The target is an HTH hxlR-type domain-containing protein from Pseudonocardiaceae.

Target sequence: MAEFDVSYQQRLNDAVAVIRGRWTIAVLATLALRETQYTDLLATINDNERRSTGDAGRRPLSDRVLTDTLRRAREHDLIERRAGSGNFSSVWYRLTPKGRALLRAVRPLLEWAHEYSEEGGDAAALRKLNIGTSQPG

Starting minibinder: SMTVQQRFVQAWNKLFDLLAQAKAAKGVASEEEKKEINRQIKQALKNTLSIYKELEKAAKAAQ

This is the structural model for those sequences.
């Protein structure tokens, strides 16, 4: 018989951080494909923002905001930082196994939401999920 | 030219923008408007899930 697992609360907190942090999901998704230098990460995310908004109404991701996002992700053990070898090479980031597993947890969440949408489920259930109210029970 | 992770992030953001629209429309939207918002959410969710599967496959291939 398993005791109550305290790490469940930790994993829930990490999942909430991903769902609520628009920049966090962008970082994790980029690093899912490859280890990425800081400057490439900033450029990739900002290129994506320009494509989706066409310069209308969204501020670009600043160095300060990206640095804070990366610091928080490191504090949760979702990514790790590696200094490049040699001279003034830039800093590299990669997903940890925990970060990769957290990103994978998005899939069953989306599948659950899809299953209980209109056409076979209750569309009201999806609306009740409401952005920013995903509190654990 | 858009990478799979960029497409996933855009789909994710679109889905959550629609959820915010639904929240703002609560209590004021007509039945027709609610039905249309729900249809768009369902489509955005399906698209996000589909692109997530592409991202997962690409990430596995990169290991």
């Amino acid at each position: 018989m398993a005791e109550f697992d305290v790490s469940y609360q930790q994993r829930l907190n990490d999942a909430v951080a991903v769902i609520r942090g628009r920049w966090t999901i962008a970082v994790l998704a980029t690093l899912a494909l490859r280890e990425t230098q800081y400057t490439d990460l900033l450029a990739t995310i900002n290129d994506n923002e320009r494509r989706s908004t066409g310069d209308a109404g969204r501020r670009p991701l600043s160095d300060r905001v990206l640095t804070d996002t990366l610091r928080r992700a490191r504090e949760h053990d979702l990514i790790e930082r590696r200094a490049g070898s040699g001279n003034f090479s830039s800093v590299w980031y990669r997903l940890t196994p925990k970060g990769r597993a957290l990103l994978r947890a998005v899939r069953p969440l989306l599948e659950w939401a899809h299953e209980y949408s209109e056409e076979g489920g209750d569309a009201a259930a999806l609306r009740k999920l409401n952005i920013g109210t995903s509190q654990p029970g | 030219s858009m990478t799979v992770q960029q497409r996933f992030v855009q789909a994710w953001n679109k889905l959550f923008d629609l959820l915010a629209q639904a929240k703002a429309a609560k209590g004021v939207a007509s039945e027709e408007e609610k039905k249309e918002i729900n249809r768009q959410i369902k489509q955005a969710l399906k698209n996000t899930l589909s692109i997530y599967k592409e991202l997962e496959k690409a990430a596995k291939a990169a290991q």

All structures and effects here come from computational predictions of the interface, not from measurements.

## Candidate 1

Problem: Binder Q10 hydrogen-bonds to target N48, L45 lies against target L110, A113 and H114, L55 meets target A29 and L33, and Q63 grazes target R100. What does Q10S/L45N/L55R/Q63N do?

Solution: Predicted affinity falls sharply, with no reliable binding mode. Making two interface leucines polar may be responsible. The template, the best design so far, changes only when a candidate improves on it.

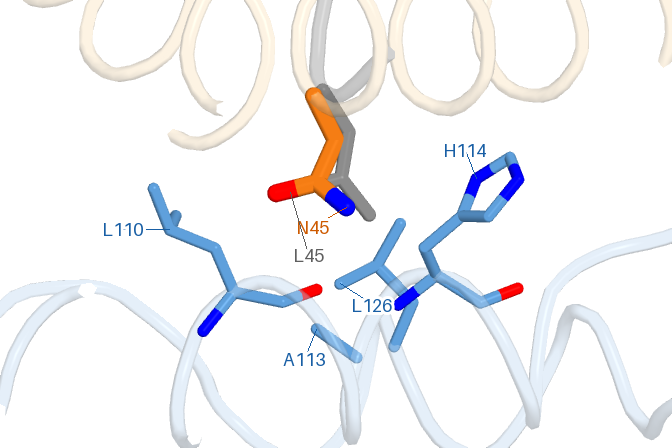
L45N overlaid on the template's pose, with the old side chain gray, the new orange, and target L110, A113, H114 and L126 blue. Each close-up shows one of several predicted models, with close polar atoms joined by dashes; the discussion ignores those that don't recur across predictions.

## Candidate 2

Problem: Does L45R alone suit the leucine's site beside target L110, A113 and H114?

Solution: It is predicted to be strongly deleterious, and the binder's placement becomes uncertain. This largely nonpolar patch probably cannot accommodate a long, charged side chain.

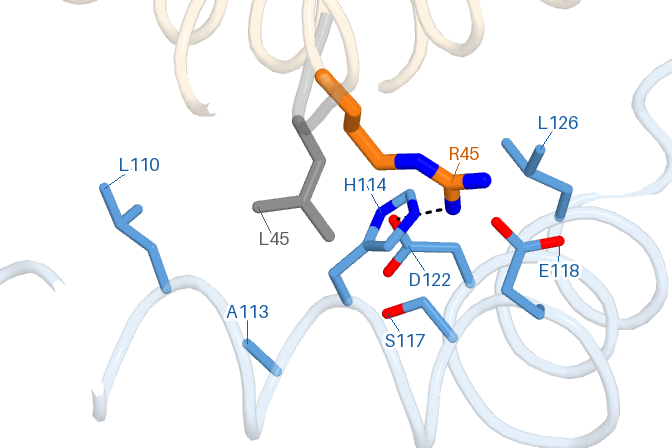
L45R near target L110, A113 and H114.

## Candidate 3

Problem: Binder Y52 hydrogen-bonds to target L103's backbone, K53 sits against like-charged target R107, and N13 and N38 make marginal contact. How does N13D/N38S/Y52A/K53E fare?

Solution: It is predicted to weaken binding, leaving no dependable pose. Losing the tyrosine's bulk may outweigh any relief of charge repulsion.

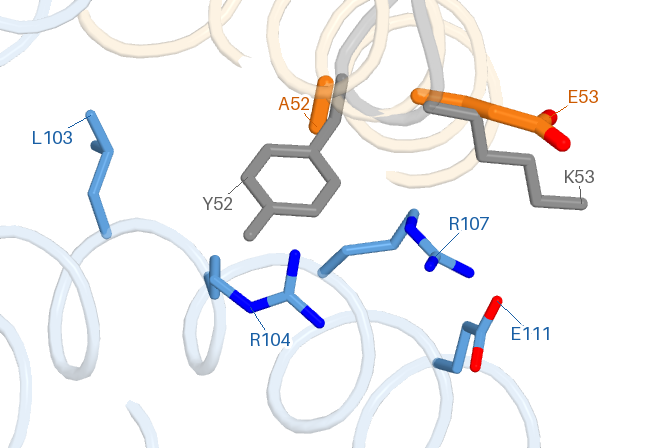
Y52A/K53E near target L103, R104, R107 and E111.

## Candidate 4

Problem: On the binder's first helix, Q6 hydrogen-bonds to target T44, D47 and N48, while W12 rests on target I19, I25 and V106. What follows from Q6E/W12L?

Solution: The calculation strongly disfavors it and cannot place the binder reliably. A negative charge beside target D47, the loss of tryptophan's broad ring, or both could explain this.

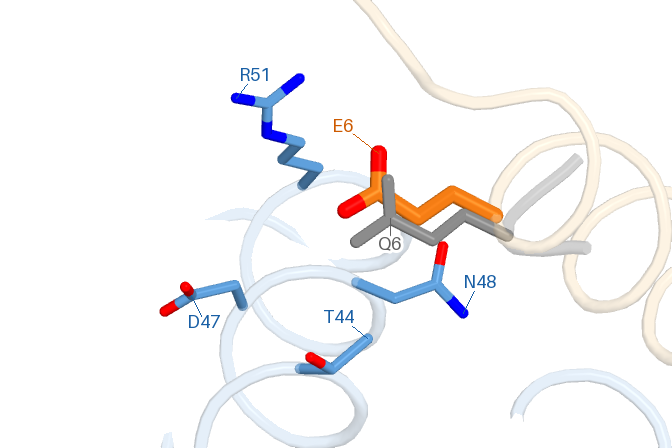
Q6E near target T44, D47 and N48.

## Candidate 5

Problem: Binder L15 brushes target L110, and K42 just reaches target H114, S117 and E118. What is the effect of L15T/K42R?

Solution: Predicted affinity rises, and this becomes the template. R42 lies against target S117 and forms a salt bridge with target E119. T15 makes no lasting contact, and binder V4 leaves target L33. Arginine's longer reach plausibly supplies the gain, though neither mutation is isolated.

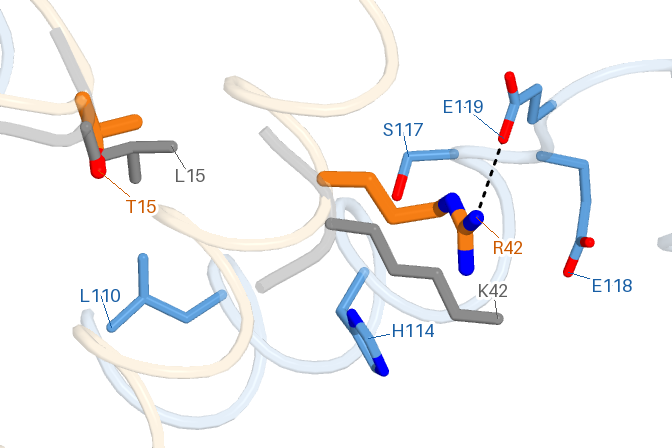
L15T/K42R near target L110, S117 and E119.

## Candidate 6

Problem: Binder F8 covers target I25 and A29, and K53 adjoins target R107. What does F8I/K53Q do?

Solution: It is predicted to destabilize the complex greatly, and no clear pose emerges. Branched isoleucine may fill the flat ring's space poorly, although K53Q could contribute.

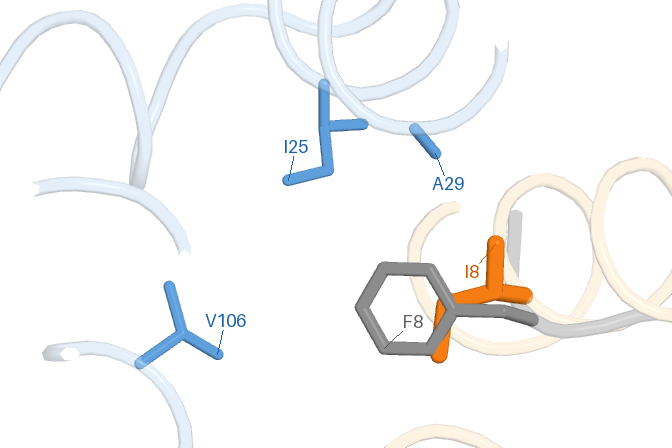
F8I overlaid on the template's pose, near target I25, A29 and V106.

## Candidate 7

Problem: Binder Q5 rests against target A29, T30 and L33. How does Q5E compare?

Solution: It is predicted to be beneficial and is carried forward. Similar in shape to glutamine, E5 keeps those contacts and adds a salt bridge with target R34, the likely source of the gain.

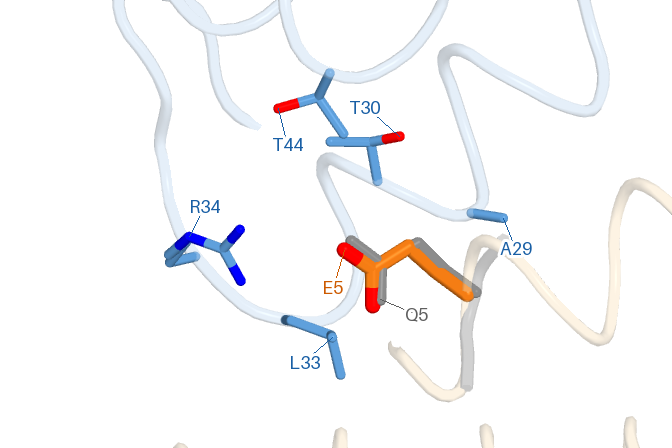
Q5E near target A29, T30, L33 and R34.

## Candidate 8

Problem: Binder Q6 hydrogen-bonds to target T44, D47 and N48, and R42 pairs with target E119. S1 and A58 skim target R51 and L33, respectively. What about S1Q/Q6N/R42M/A58W?

Solution: Predicted affinity falls steeply, without a trustworthy pose. Methionine cannot keep the salt bridge, and shorter asparagine may miss its partners, but the causes cannot be separated.

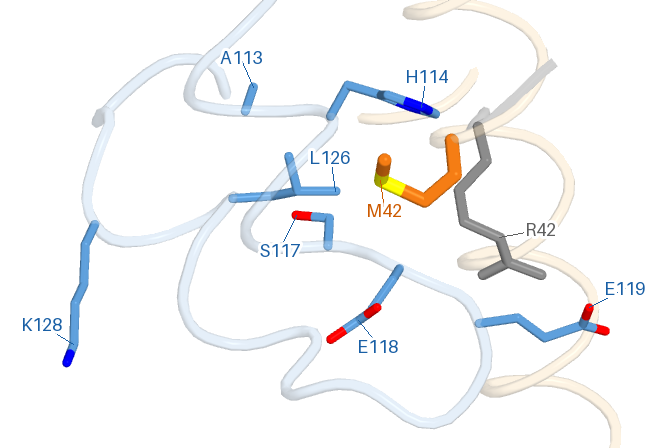
R42M near target H114, S117 and E119.

## Candidate 9

Problem: Binder E5 and R42 pair with target R34 and E119. L45 contacts target A113 and H114, and Y52 contacts target L103, V106 and R107. How does E5D/R42Q/L45V/Y52E fare?

Solution: It is heavily disfavored by the calculation, and its contacts are unresolved. The mutations probably compromise both salt bridges and nonpolar packing together.

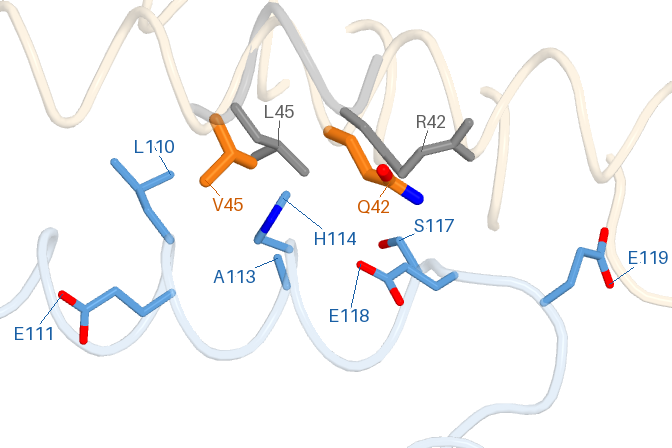
R42Q/L45V near target L110, A113, H114 and E119.

## Candidate 10

Problem: Binder V9 touches target A26, and A59 touches target A32. What happens with V9L/A59V?

Solution: The pair is predicted to weaken binding severely, with no convincing placement. Both side chains grow, so either may crowd the target helix.

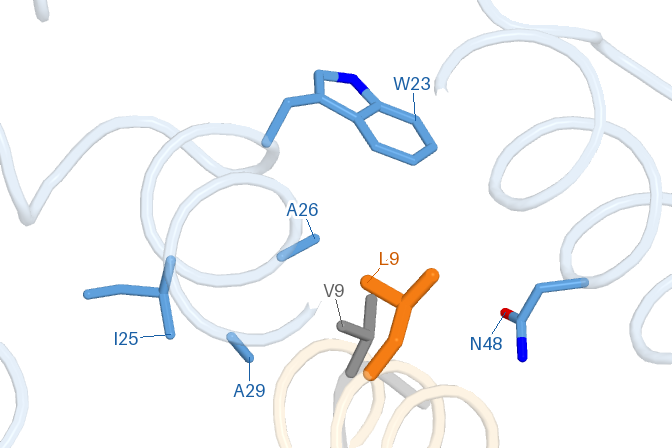
V9L near target I25, A26 and A29.

## Candidate 11

Problem: Binder V9 faces target A26, while Y52 bonds to target L103's backbone and leans on target V106 and R107. What does V9N/Y52L do?

Solution: It is predicted to stabilize the complex and becomes the template. N9 hydrogen-bonds to target T30 and contacts target T44 and I45, while L52 stays against target R107. The binder shifts, gaining hydrogen bonds from Q10 to target D47 and from W12 to target R22's backbone, but losing Q6's bond to target T44. The new polar network may outweigh the losses, though neither mutation is tested alone.

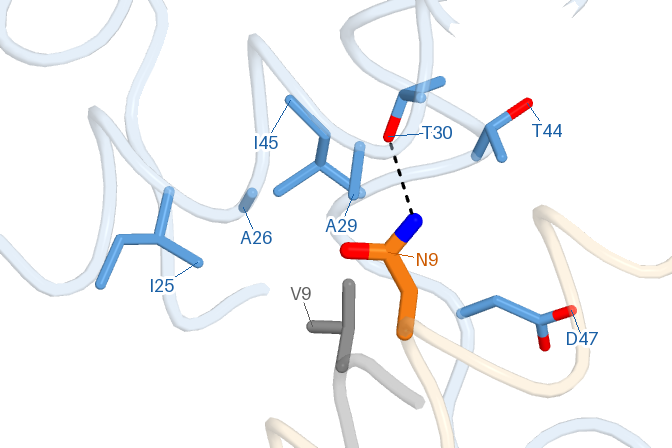
V9N near target A26, T30, T44 and I45.

## Candidate 12

Problem: Binder T15 has no persistent target partner. What does the reversion T15L do?

Solution: It is predicted to be neutral, so the template stands. Leucine also finds no lasting contact, suggesting that this position matters little by itself.

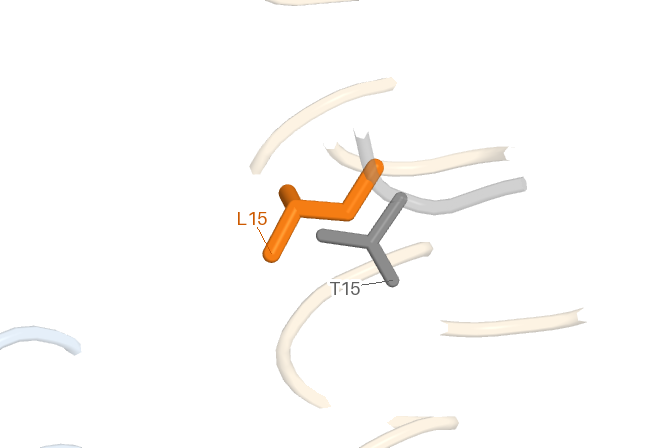
T15L, with no target residue close enough to draw.

## Candidate 13

Problem: Binder E5 pairs with target R34, and N13 now hydrogen-bonds to target R22 and the backbones of target I45 and D47. L52 meets target R107, while M2 lacks a steady partner. How does M2K/E5I/N13K/L52Y fare?

Solution: It is predicted to be highly deleterious, leaving the pose uncertain. Isoleucine cannot form the salt bridge, and lysine at 13 may disrupt hydrogen bonds while repelling target R22.

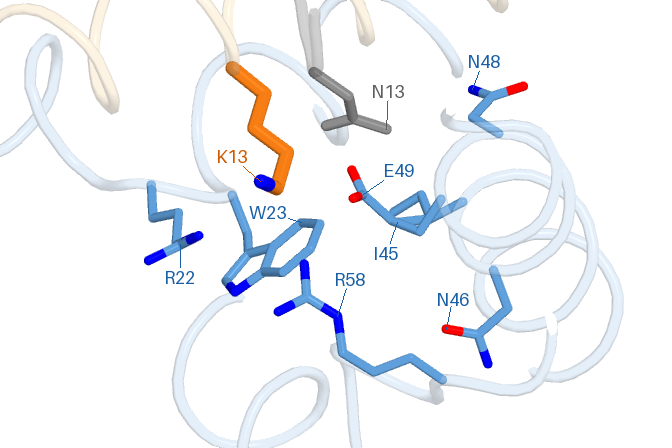
N13K near target R22, I45 and E49.

## Candidate 14

Problem: Binder N9 hydrogen-bonds to target T30, and F16 lies against target R22. What follows from N9Q/F16M?

Solution: Predicted affinity falls greatly. Q9 bonds instead to target I45, N48 and E49, and M16 has no stable contact. The binder shifts, losing the bonds from Q10 to target D47 and W12 to target R22. The longer amide may displace the helix, and the missing ring may add to the cost.

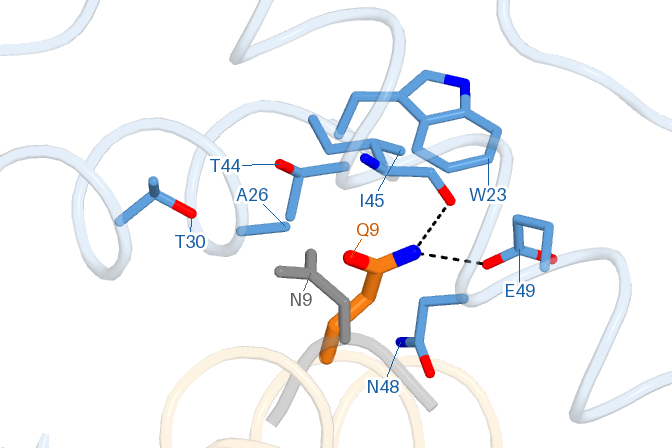
N9Q near target T30, I45, N48 and E49.

## Candidate 15

Problem: K35, on the binder's second helix, makes no consistent target contact. Does K35I matter?

Solution: Predicted affinity is essentially unchanged, and the mutation is not kept. Isoleucine likewise fails to engage the target, which probably explains why.

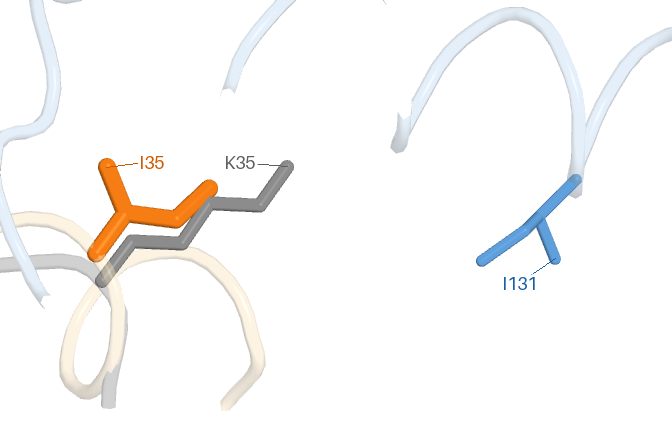
K35I with target I131.

## Candidate 16

Problem: Binder T15, A22, T48 and I51 all lack steady target contacts. What does T15L/A22S/T48V/I51V do?

Solution: It is predicted to strengthen binding and is adopted. L15, S22 and V48 only graze target L126, R127 and L110, respectively, and V51 remains unengaged. Elsewhere, binder E5, Q10 and K46 gain contacts with target T44, N48 and H114, while W12 leaves target L110. Subtle repacking is possible, but the contacts do not clearly explain the gain.

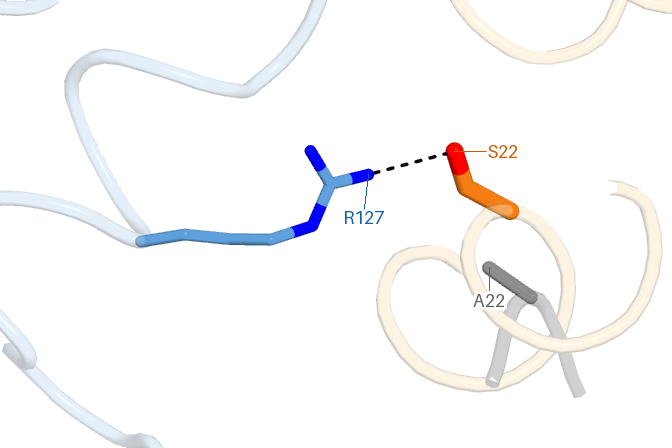
A22S near target R127.

## What the target wants

Candidate 16 is the best design, with predicted affinity far above that of the start. It carries Q5E/V9N/A22S/K42R/T48V/I51V/Y52L.

Final sequence: SMTVEQRFNQAWNKLFDLLAQSKAAKGVASEEEKKEINRQIRQALKNVLSVLKELEKAAKAAQ

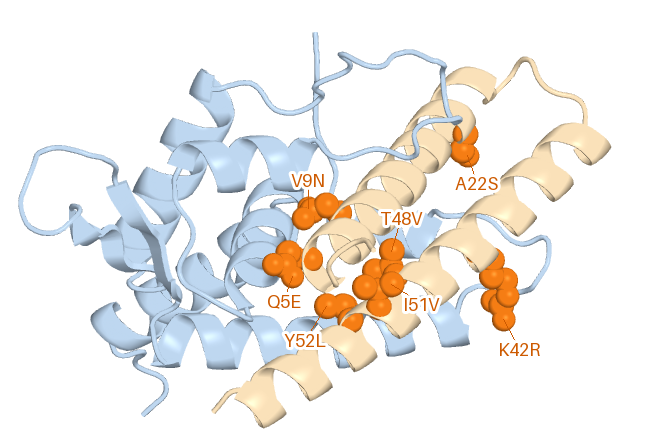
The final complex, with the target pale blue, the binder pale orange, and side chains that differ from the start as orange spheres.

On the binder's first helix, the predictions favor glutamate at 5 for target R34, and short amides at 9 and 13 for hydrogen bonds to target T30 and R22. Aromatic rings at 8, 12 and 16 appear to suit the surface around target A29, I25, R22 and I131.

On the second helix, they favor arginine at 42 beside target S117 and E119, and leucine at 45 against target L110 and H114. Leucines at 49, 52 and 55 extend the packing, and binder E56 pairs with target R107.

The clearest thing to avoid is arginine at binder position 45. Combined mutations also suggest avoiding longer side chains at 9, charges at 13, alanine or glutamate at 52, and loss of the first helix's aromatic rings.